Mutational analysis of a minibinder against flagellar FliJ

The binder covers a largely helical surface of the flagellar FliJ protein from Puniceibacterium, where exposed leucines and tryptophans lie among charged side chains. It is a 68-residue minibinder that approaches this surface with its first and third helices. All structures and binding changes described here are computed predictions rather than measurements. Each variant is compared with the parent sequence, meaning the best design up to that point.

Target sequence: MSTEFDDIREITAIMEERALAKHRDVLAQEAAVNREIVEIEKLRYQTLRQDDGAQARRMLGADGLWQGWLAQRRMHLNQDLAMLRVRKADSLHAAQTAFARHQVTTNLASDARAEQHQRRISQSERRLEEGFHADPDGWDSV

Starting binder: SSELLSTRGLEIPREFLVKILQARAGMSEEEAEETVRRIAETLERRGEATEDGFFSAVAKVVARRRAQ

The predicted pose of the binder on its target:
């Protein structure tokens, strides 16, 4: 049986689930950027092979361009990470707010159900008292 | 967002090869990207998609552009 708060409890549950999903997505993006930074650092300490193909690499100046490219890529990844950390704080706050609102509506629905149950008990007690005097058949229908 | 492309052997991103063509052959980004794509397709058909194969192919393109 629905109470007057069951619908809003369900709405706030959906909103909490959406806020948590958004926060998990931001965490996943942060983890992906961190993994790329680790990979860039590994590549920075590796040297390009020095074998018979090295003439093409020397002609192109590939080693210098490689280190510059890695440094620039790392700088951009660090900028992305800083931005994601701001978004992480925002999505965490939104998730905490949505959780608190759902908890409030859960408590309201629980309180309303308890009040409804008490009213039914009181009405049932009155019907038993009235049925004894007014409607003997009430005993048969229990 | 970064795109790190696997090549056989050392992982050389295609974006780095694009950078080389821009810096050494004066290509626009679009032209360099198309050139790298064509190099990759050619080398894959030949079974030569190695680090050395890519640098050699890029060096030949740079040399041809500078001769023009």
């Amino acid at each position: 049986m629905s109470t007057e708060f069951d619908d809003i409890r369900e709405i706030t549950a959906i909103m909490e689930e959406r806020a948590l999903a958004k926060h998990r997505d931001v965490l996943a993006q942060e983890a992906a950027v961190n993994r790329e930074i680790v990979e860039i650092e590994k590549l920075r300490y590796q040297t390009l092979r020095q074998d018979d193909g090295a003439q093409a690499r020397r002609m192109l100046g590939a080693d210098g361009l490689w280190q510059g490219w890695l440094a620039q890529r790392r700088m951009h990844l660090n900028q992305d990470l800083a931005m994601l950390r701001v978004r992480k704080a925002d999505s965490l706050h939104a998730a905490q707010t949505a959780f608190a609102r759902h908890q409030v509506t859960t408590n309201l629905a629980s309180d309303a159900r308890a009040e409804q149950h008490q009213r039914r008990i009181s009405q049932s007690e009155r019907r038993l008292e009235e049925g004894f005097h007014a409607d003997p058949d009430g005993w048969d229908s229990v | 967002s970064s795109e790190l492309l696997s090549t056989r052997g050392l992982e050389i991103p295609r974006e780095f090869l694009v950078k080389i063509l821009q810096a050494r052959a004066g290509m626009s980004e679009e032209e360099a990207e198309e050139t790298v794509r064509r190099i990759a397709e050619t080398l894959e058909r030949r079974g030569e998609a190695t680090e050395d194969g890519f640098f050699s192919a890029v060096a030949k393109v740079v040399a041809r552009r500078r001769a023009q």

(1) The first variant has leucine in place of Glu15, arginine in place of Lys19, glutamate in place of Asp52 and methionine in place of Val62. Originally, Glu15 grazes the target's Trp69, Lys19 rests on that ring, Asp52 pairs with target Arg57 near the like-charged Asp51, and Val62 contacts target Leu60. Together the mutations compromise predicted affinity. No reliable pose emerges, so the loss cannot be traced to particular contacts, and the parent sequence stands.

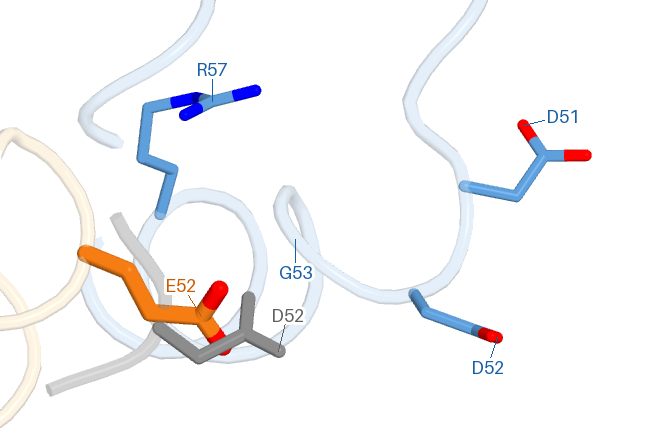
Glutamate in place of binder Asp52 near target Asp51 and Arg57, with the old side chain gray, the new one orange and target residues blue. These views use one predicted model apiece and draw its polar contacts as dashes; the discussion ignores those that don't recur across predictions.

(2) Leucine is introduced in place of Pro13, which lies in the first helix against the target's Trp66 and Trp69. The computed comparison is far better, and this variant becomes the parent sequence. Leu13 contacts only Trp66, and the pose shifts: binder Ser6 hydrogen-bonds to target Glu39 and binder Arg8 forms a salt bridge with Glu36, while the Asp52 bridge to target Arg57 and the packing of Arg24 on target Leu65 disappear. Leucine supplies the backbone hydrogen-bond donor that proline lacks, and may let the helix settle along more of the target.

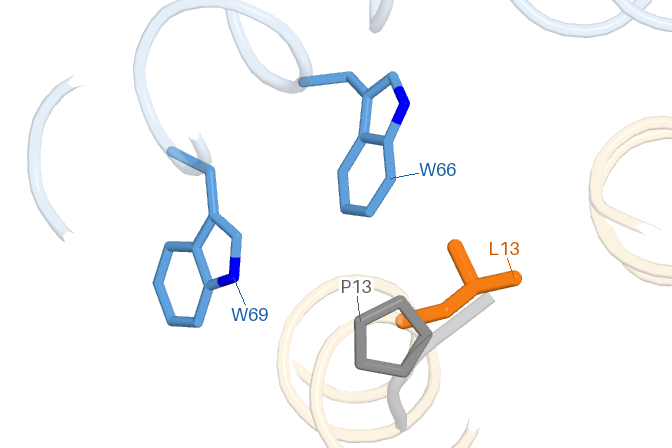
Leucine in place of binder Pro13, with target Trp66 and Trp69.

(3) This variant has isoleucine in place of Leu13, which contacts target Trp66, and phenylalanine in place of Arg24, which hydrogen-bonds to the target backbone at Leu60 and Gly61. It is predicted to underperform the parent sequence and is set aside. Ile13 still meets Trp66, and Phe24 lies against Leu60 and Leu65 but cannot make the hydrogen bonds. Their loss is a plausible cause, although the β-branched isoleucine may also suit the helix less well.

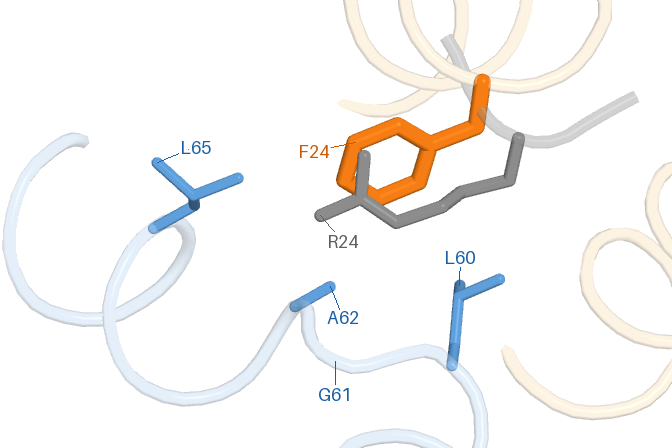
Phenylalanine in place of binder Arg24, with target Leu60, Gly61 and Leu65.

(4) The third helix receives methionine in place of Glu51 and valine in place of Ser56. Glu51 contacts the target's Leu43 and Gln46 and hydrogen-bonds to Thr47, whereas Ser56 only brushes target Asp52, Gly53 and Ala56. Modelled association is favored over the parent sequence, and both mutations are carried forward. Met51 lies against Gln46, Thr47 and Trp66, and Val56 against the target's Asp52. Nonpolar packing may be worth more here than a hydrogen bond from a charged side chain, but the two contributions cannot be separated.

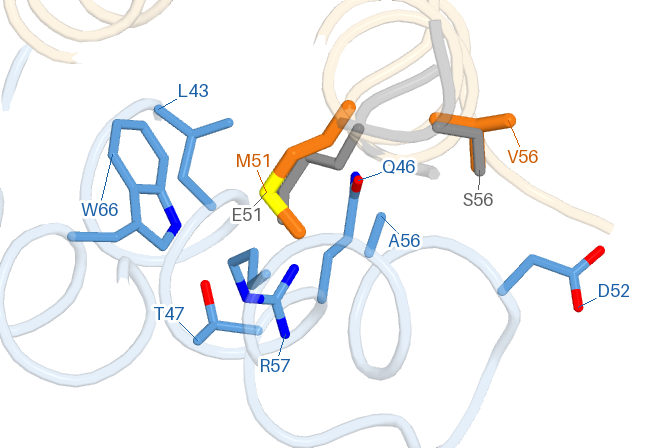
Methionine in place of binder Glu51 and valine in place of Ser56, with target Gln46, Thr47, Asp52 and Trp66.

(5) Next come valine in place of Arg8, isoleucine in place of Met51, glutamate in place of Asp52 and methionine in place of Phe55. In the parent sequence, Arg8 pairs with target Glu36, Met51 contacts Gln46, Thr47 and Trp66, Asp52 touches target Gly53, and Phe55 lies against Arg57 and Trp66. The combination sharply reduces predicted affinity and is discarded. Val8 touches Glu36 and Glu39 without a salt bridge, Ile51 meets Leu43 and Gln46 but loses Trp66, Glu52 stays on Gly53, and Met55 loses Arg57. Any of these losses could contribute.

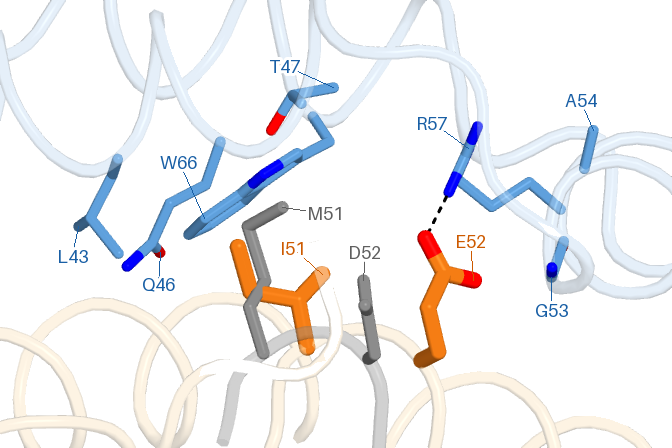
Isoleucine in place of binder Met51 and glutamate in place of Asp52, with target Leu43, Gln46, Gly53 and Trp66.

(6) This variant has tyrosine in place of Ile12, aspartate in place of Glu15, methionine in place of Ala59 and lysine in place of Val62. Ile12 contacts target Ile40, Leu43 and Arg73, and Glu15 rests on Trp69 while pairing with Arg73. Ala59 meets target Ala56 and Leu60, and Val62 also meets Leu60. Computed affinity is compromised, leaving the parent sequence unchanged. Tyr12 adds a hydrogen bond to Glu36, Met59 reaches the target's Met59, and Lys62 stays on Leu60. The shorter Asp15, however, loses the salt bridge and scarcely reaches Trp69, which may outweigh the additions.

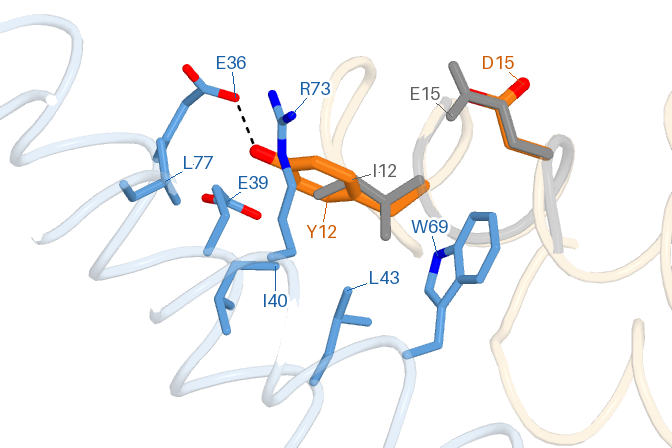
Tyrosine in place of binder Ile12 and aspartate in place of Glu15, with target Glu36, Leu43, Trp69 and Arg73.

(7) Leucine is placed in the first helix in place of Ala23, which by now has no persistent target contact. The prediction is essentially equivalent to that for the parent sequence, which is retained. Leu23 only grazes target Leu65, probably burying too little surface to matter.

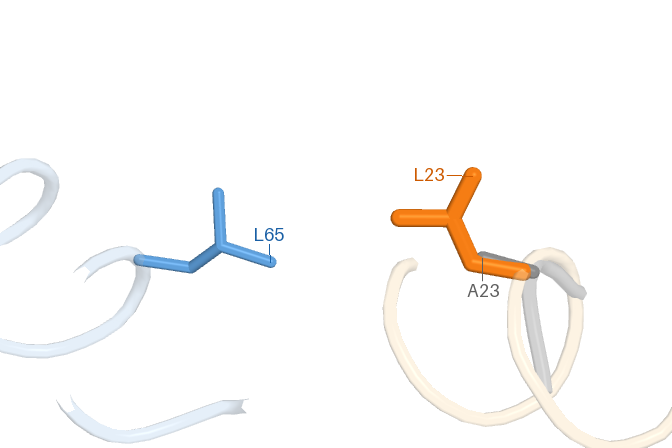
Leucine in place of binder Ala23, with target Leu65.

(8) The N-terminal loop receives glutamine in place of Glu3, which lightly touches target Gln46. The variant is expected to match the parent sequence and is not adopted. Gln3 makes the same marginal contact, suggesting that the charge here matters little.

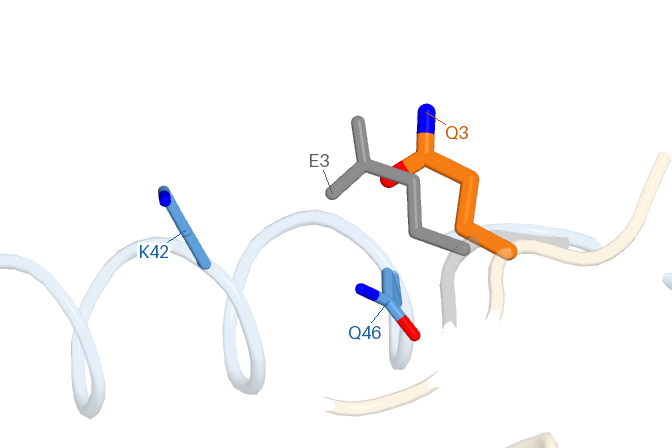
Glutamine in place of binder Glu3, with target Lys42 and Gln46.

(9) This variant combines arginine in place of Lys19, leucine in place of Ala23, lysine in place of Gly53 and leucine in place of Phe54. Of these binder residues, only Lys19 steadily contacts the target, at Trp69. Predicted association is favored, and the variant becomes the parent sequence. Leu23 brushes target Leu65, while Arg19, Lys53 and Leu54 make no lasting contact, so the interface does not explain the gain. Leu23 was neutral alone. Replacing a glycine may steady the third helix, but no variant isolates that effect.

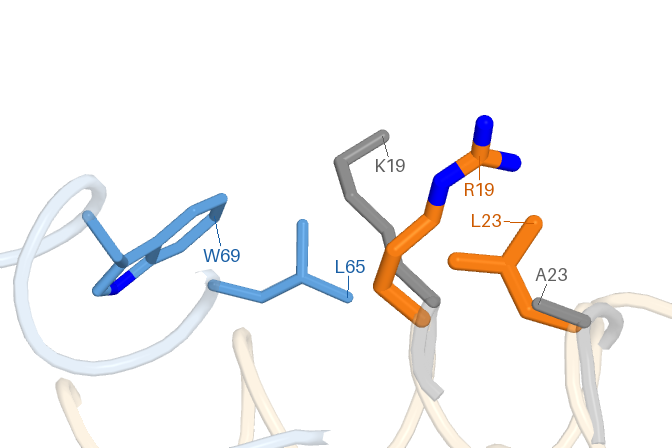
Arginine in place of binder Lys19 and leucine in place of Ala23, with target Leu65 and Trp69.

(10) Leucine is introduced both in place of Glu3, which skims target Gln46 and Arg49, and in place of Phe55, which contacts Arg57 and Trp66. The pair greatly reduces modelled affinity and is not kept. Leu3 remains peripheral, while Leu55 retains Arg57 but loses Trp66. Binder Asp52 gains a salt bridge to Arg57, yet binder Arg24 loses its bond to target Gly61, and Ile20 and Met51 lose contact with target Ala62 and Gln46, respectively. The missing aromatic ring is the likelier cause.

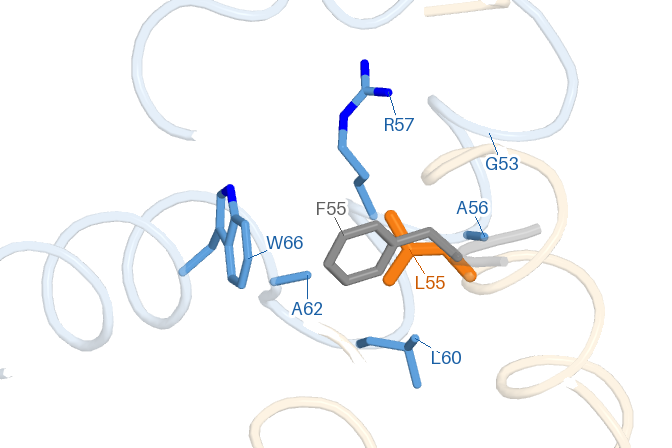
Leucine in place of binder Phe55, with target Arg57 and Trp66.

(11) The next mutation is isoleucine in place of Phe16, whose ring lies among the target's Ala62, Leu65, Trp66 and Trp69. Predicted affinity is severely compromised, and the parent sequence stands. Ile16 keeps both tryptophans and reaches Leu70, but loses Ala62 and Leu65. Hydrophobicity alone is apparently insufficient, and the patch seems to need the breadth of the ring.

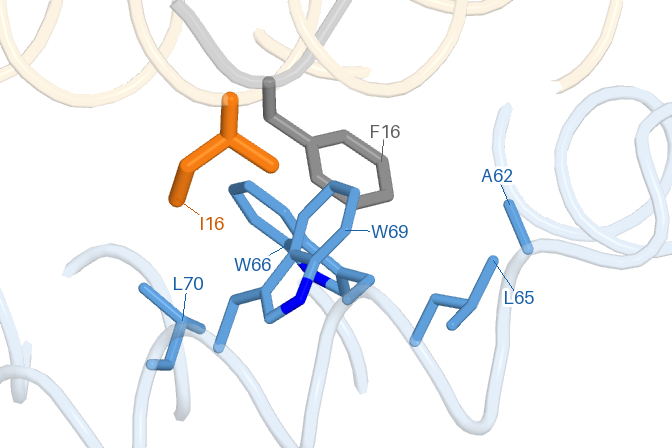
Isoleucine in place of binder Phe16, with target Ala62, Leu65, Trp66, Trp69 and Leu70.

(12) Asparagine is tried in place of Glu3, which has only glancing contact with target Gln46 and Arg49. The computed result is about equal to that of the parent sequence, which continues unchanged. Asn3 hydrogen-bonds to Arg49, but such a bond at the edge of the interface probably gains little over bonds to water.

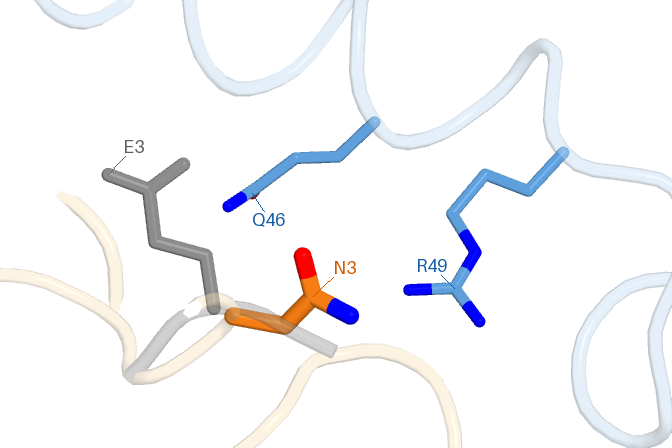
Asparagine in place of binder Glu3, with target Gln46 and Arg49.

(13) This variant has alanine in place of Gly9, which barely reaches target Glu39 and Leu43, and leucine in place of Phe55, which rests on Arg57 and Trp66. It is predicted to fall far short of the parent sequence and is dropped. Ala9 packs against Leu43, but Leu55 again loses Trp66, and the neighboring losses of variant 10 recur. The same pattern with a different accompanying mutation points to Phe55 as a support for the surrounding interface.

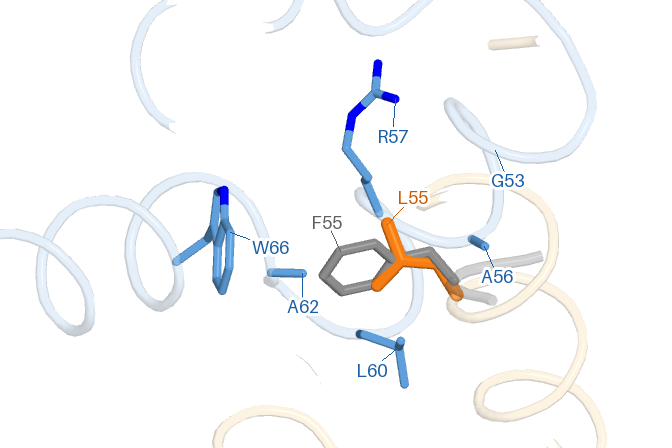
Leucine in place of binder Phe55, with target Arg57, Leu60, Ala62 and Trp66.

(14) The binder receives asparagine in place of Arg8, which contacts target Glu39 and pairs with Glu36, and tyrosine in place of Met51, which lies against Leu43, Gln46 and Trp66. Modelled association is strongly disfavored, so neither mutation is kept. Asn8 loses the salt bridge and hardly touches Glu39. Tyr51 hydrogen-bonds to Thr47, Arg57 and Trp66 but leaves Leu43. Either change may be responsible, since variant 5 also altered both positions.

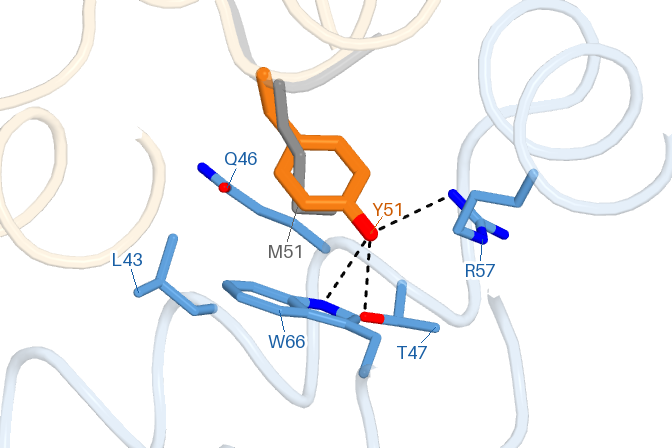
Tyrosine in place of binder Met51, with target Leu43, Thr47, Arg57 and Trp66.

(15) The third helix takes tryptophan in place of Val62, which contacts target Leu60. The mutation is roughly neutral for predicted affinity and is not adopted. Trp62 keeps Leu60 and adds the target's Met59, suggesting that there is room for bulk here but little reward for it.

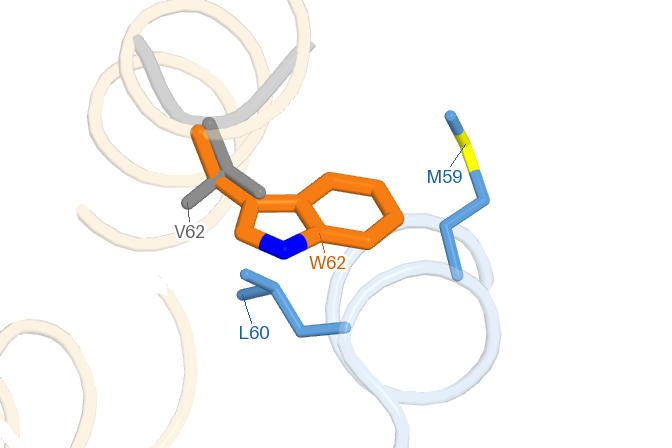
Tryptophan in place of binder Val62, with target Met59 and Leu60.

(16) Tyrosine is introduced in place of Ser2, a loop residue that brushes target Arg49 and Asp51. Computed affinity is about conserved, and the parent sequence is retained. Tyr2 finds no stable contact, consistent with a position that contributes little.

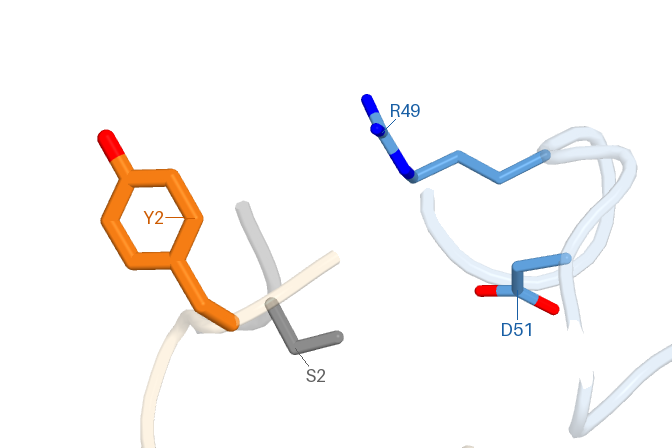
Tyrosine in place of binder Ser2, with target Arg49 and Asp51.

The best design is variant 9, which carries Leu13, Arg19, Leu23, Met51, Lys53, Leu54 and Val56. It has a confidently modelled interface and is predicted to bind far better than the starting binder.

Final binder: SSELLSTRGLEILREFLVRILQLRAGMSEEEAEETVRRIAETLERRGEATMDKLFVAVAKVVARRRAQ

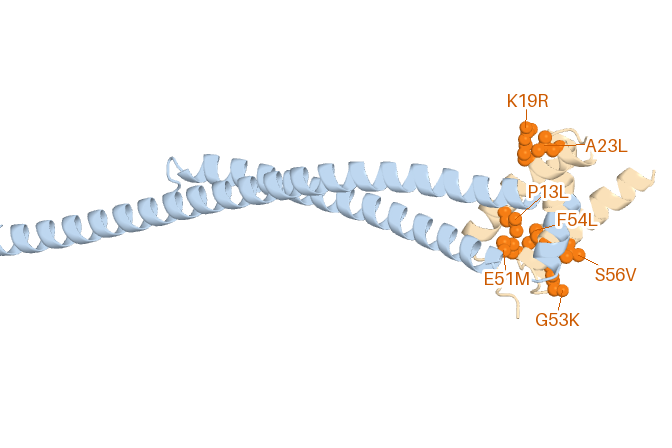
The final complex, with the target pale blue, the binder pale orange and the side chains that differ from the start as orange spheres.

Against this target, the predictions favor a nonpolar core built around its Trp66. On the binder, this means leucine rather than proline at position 13, phenylalanine at 16 and, on repeated though never isolated evidence, phenylalanine at 55. Met51 with Val56 extends the packing, while Ile20, Ala59 and Val62 cover the target's Leu60. At the rim, the favored designs keep Arg8 paired with target Glu36, Glu15 with target Arg73, and Arg24 with the target backbone at Leu60 and Gly61, although each was changed only alongside other positions. The predictions argue against replacing either core phenylalanine with an aliphatic side chain or giving up these polar contacts. They show little return from changing binder position 2 or 3, or from added bulk alone at 23 or 62.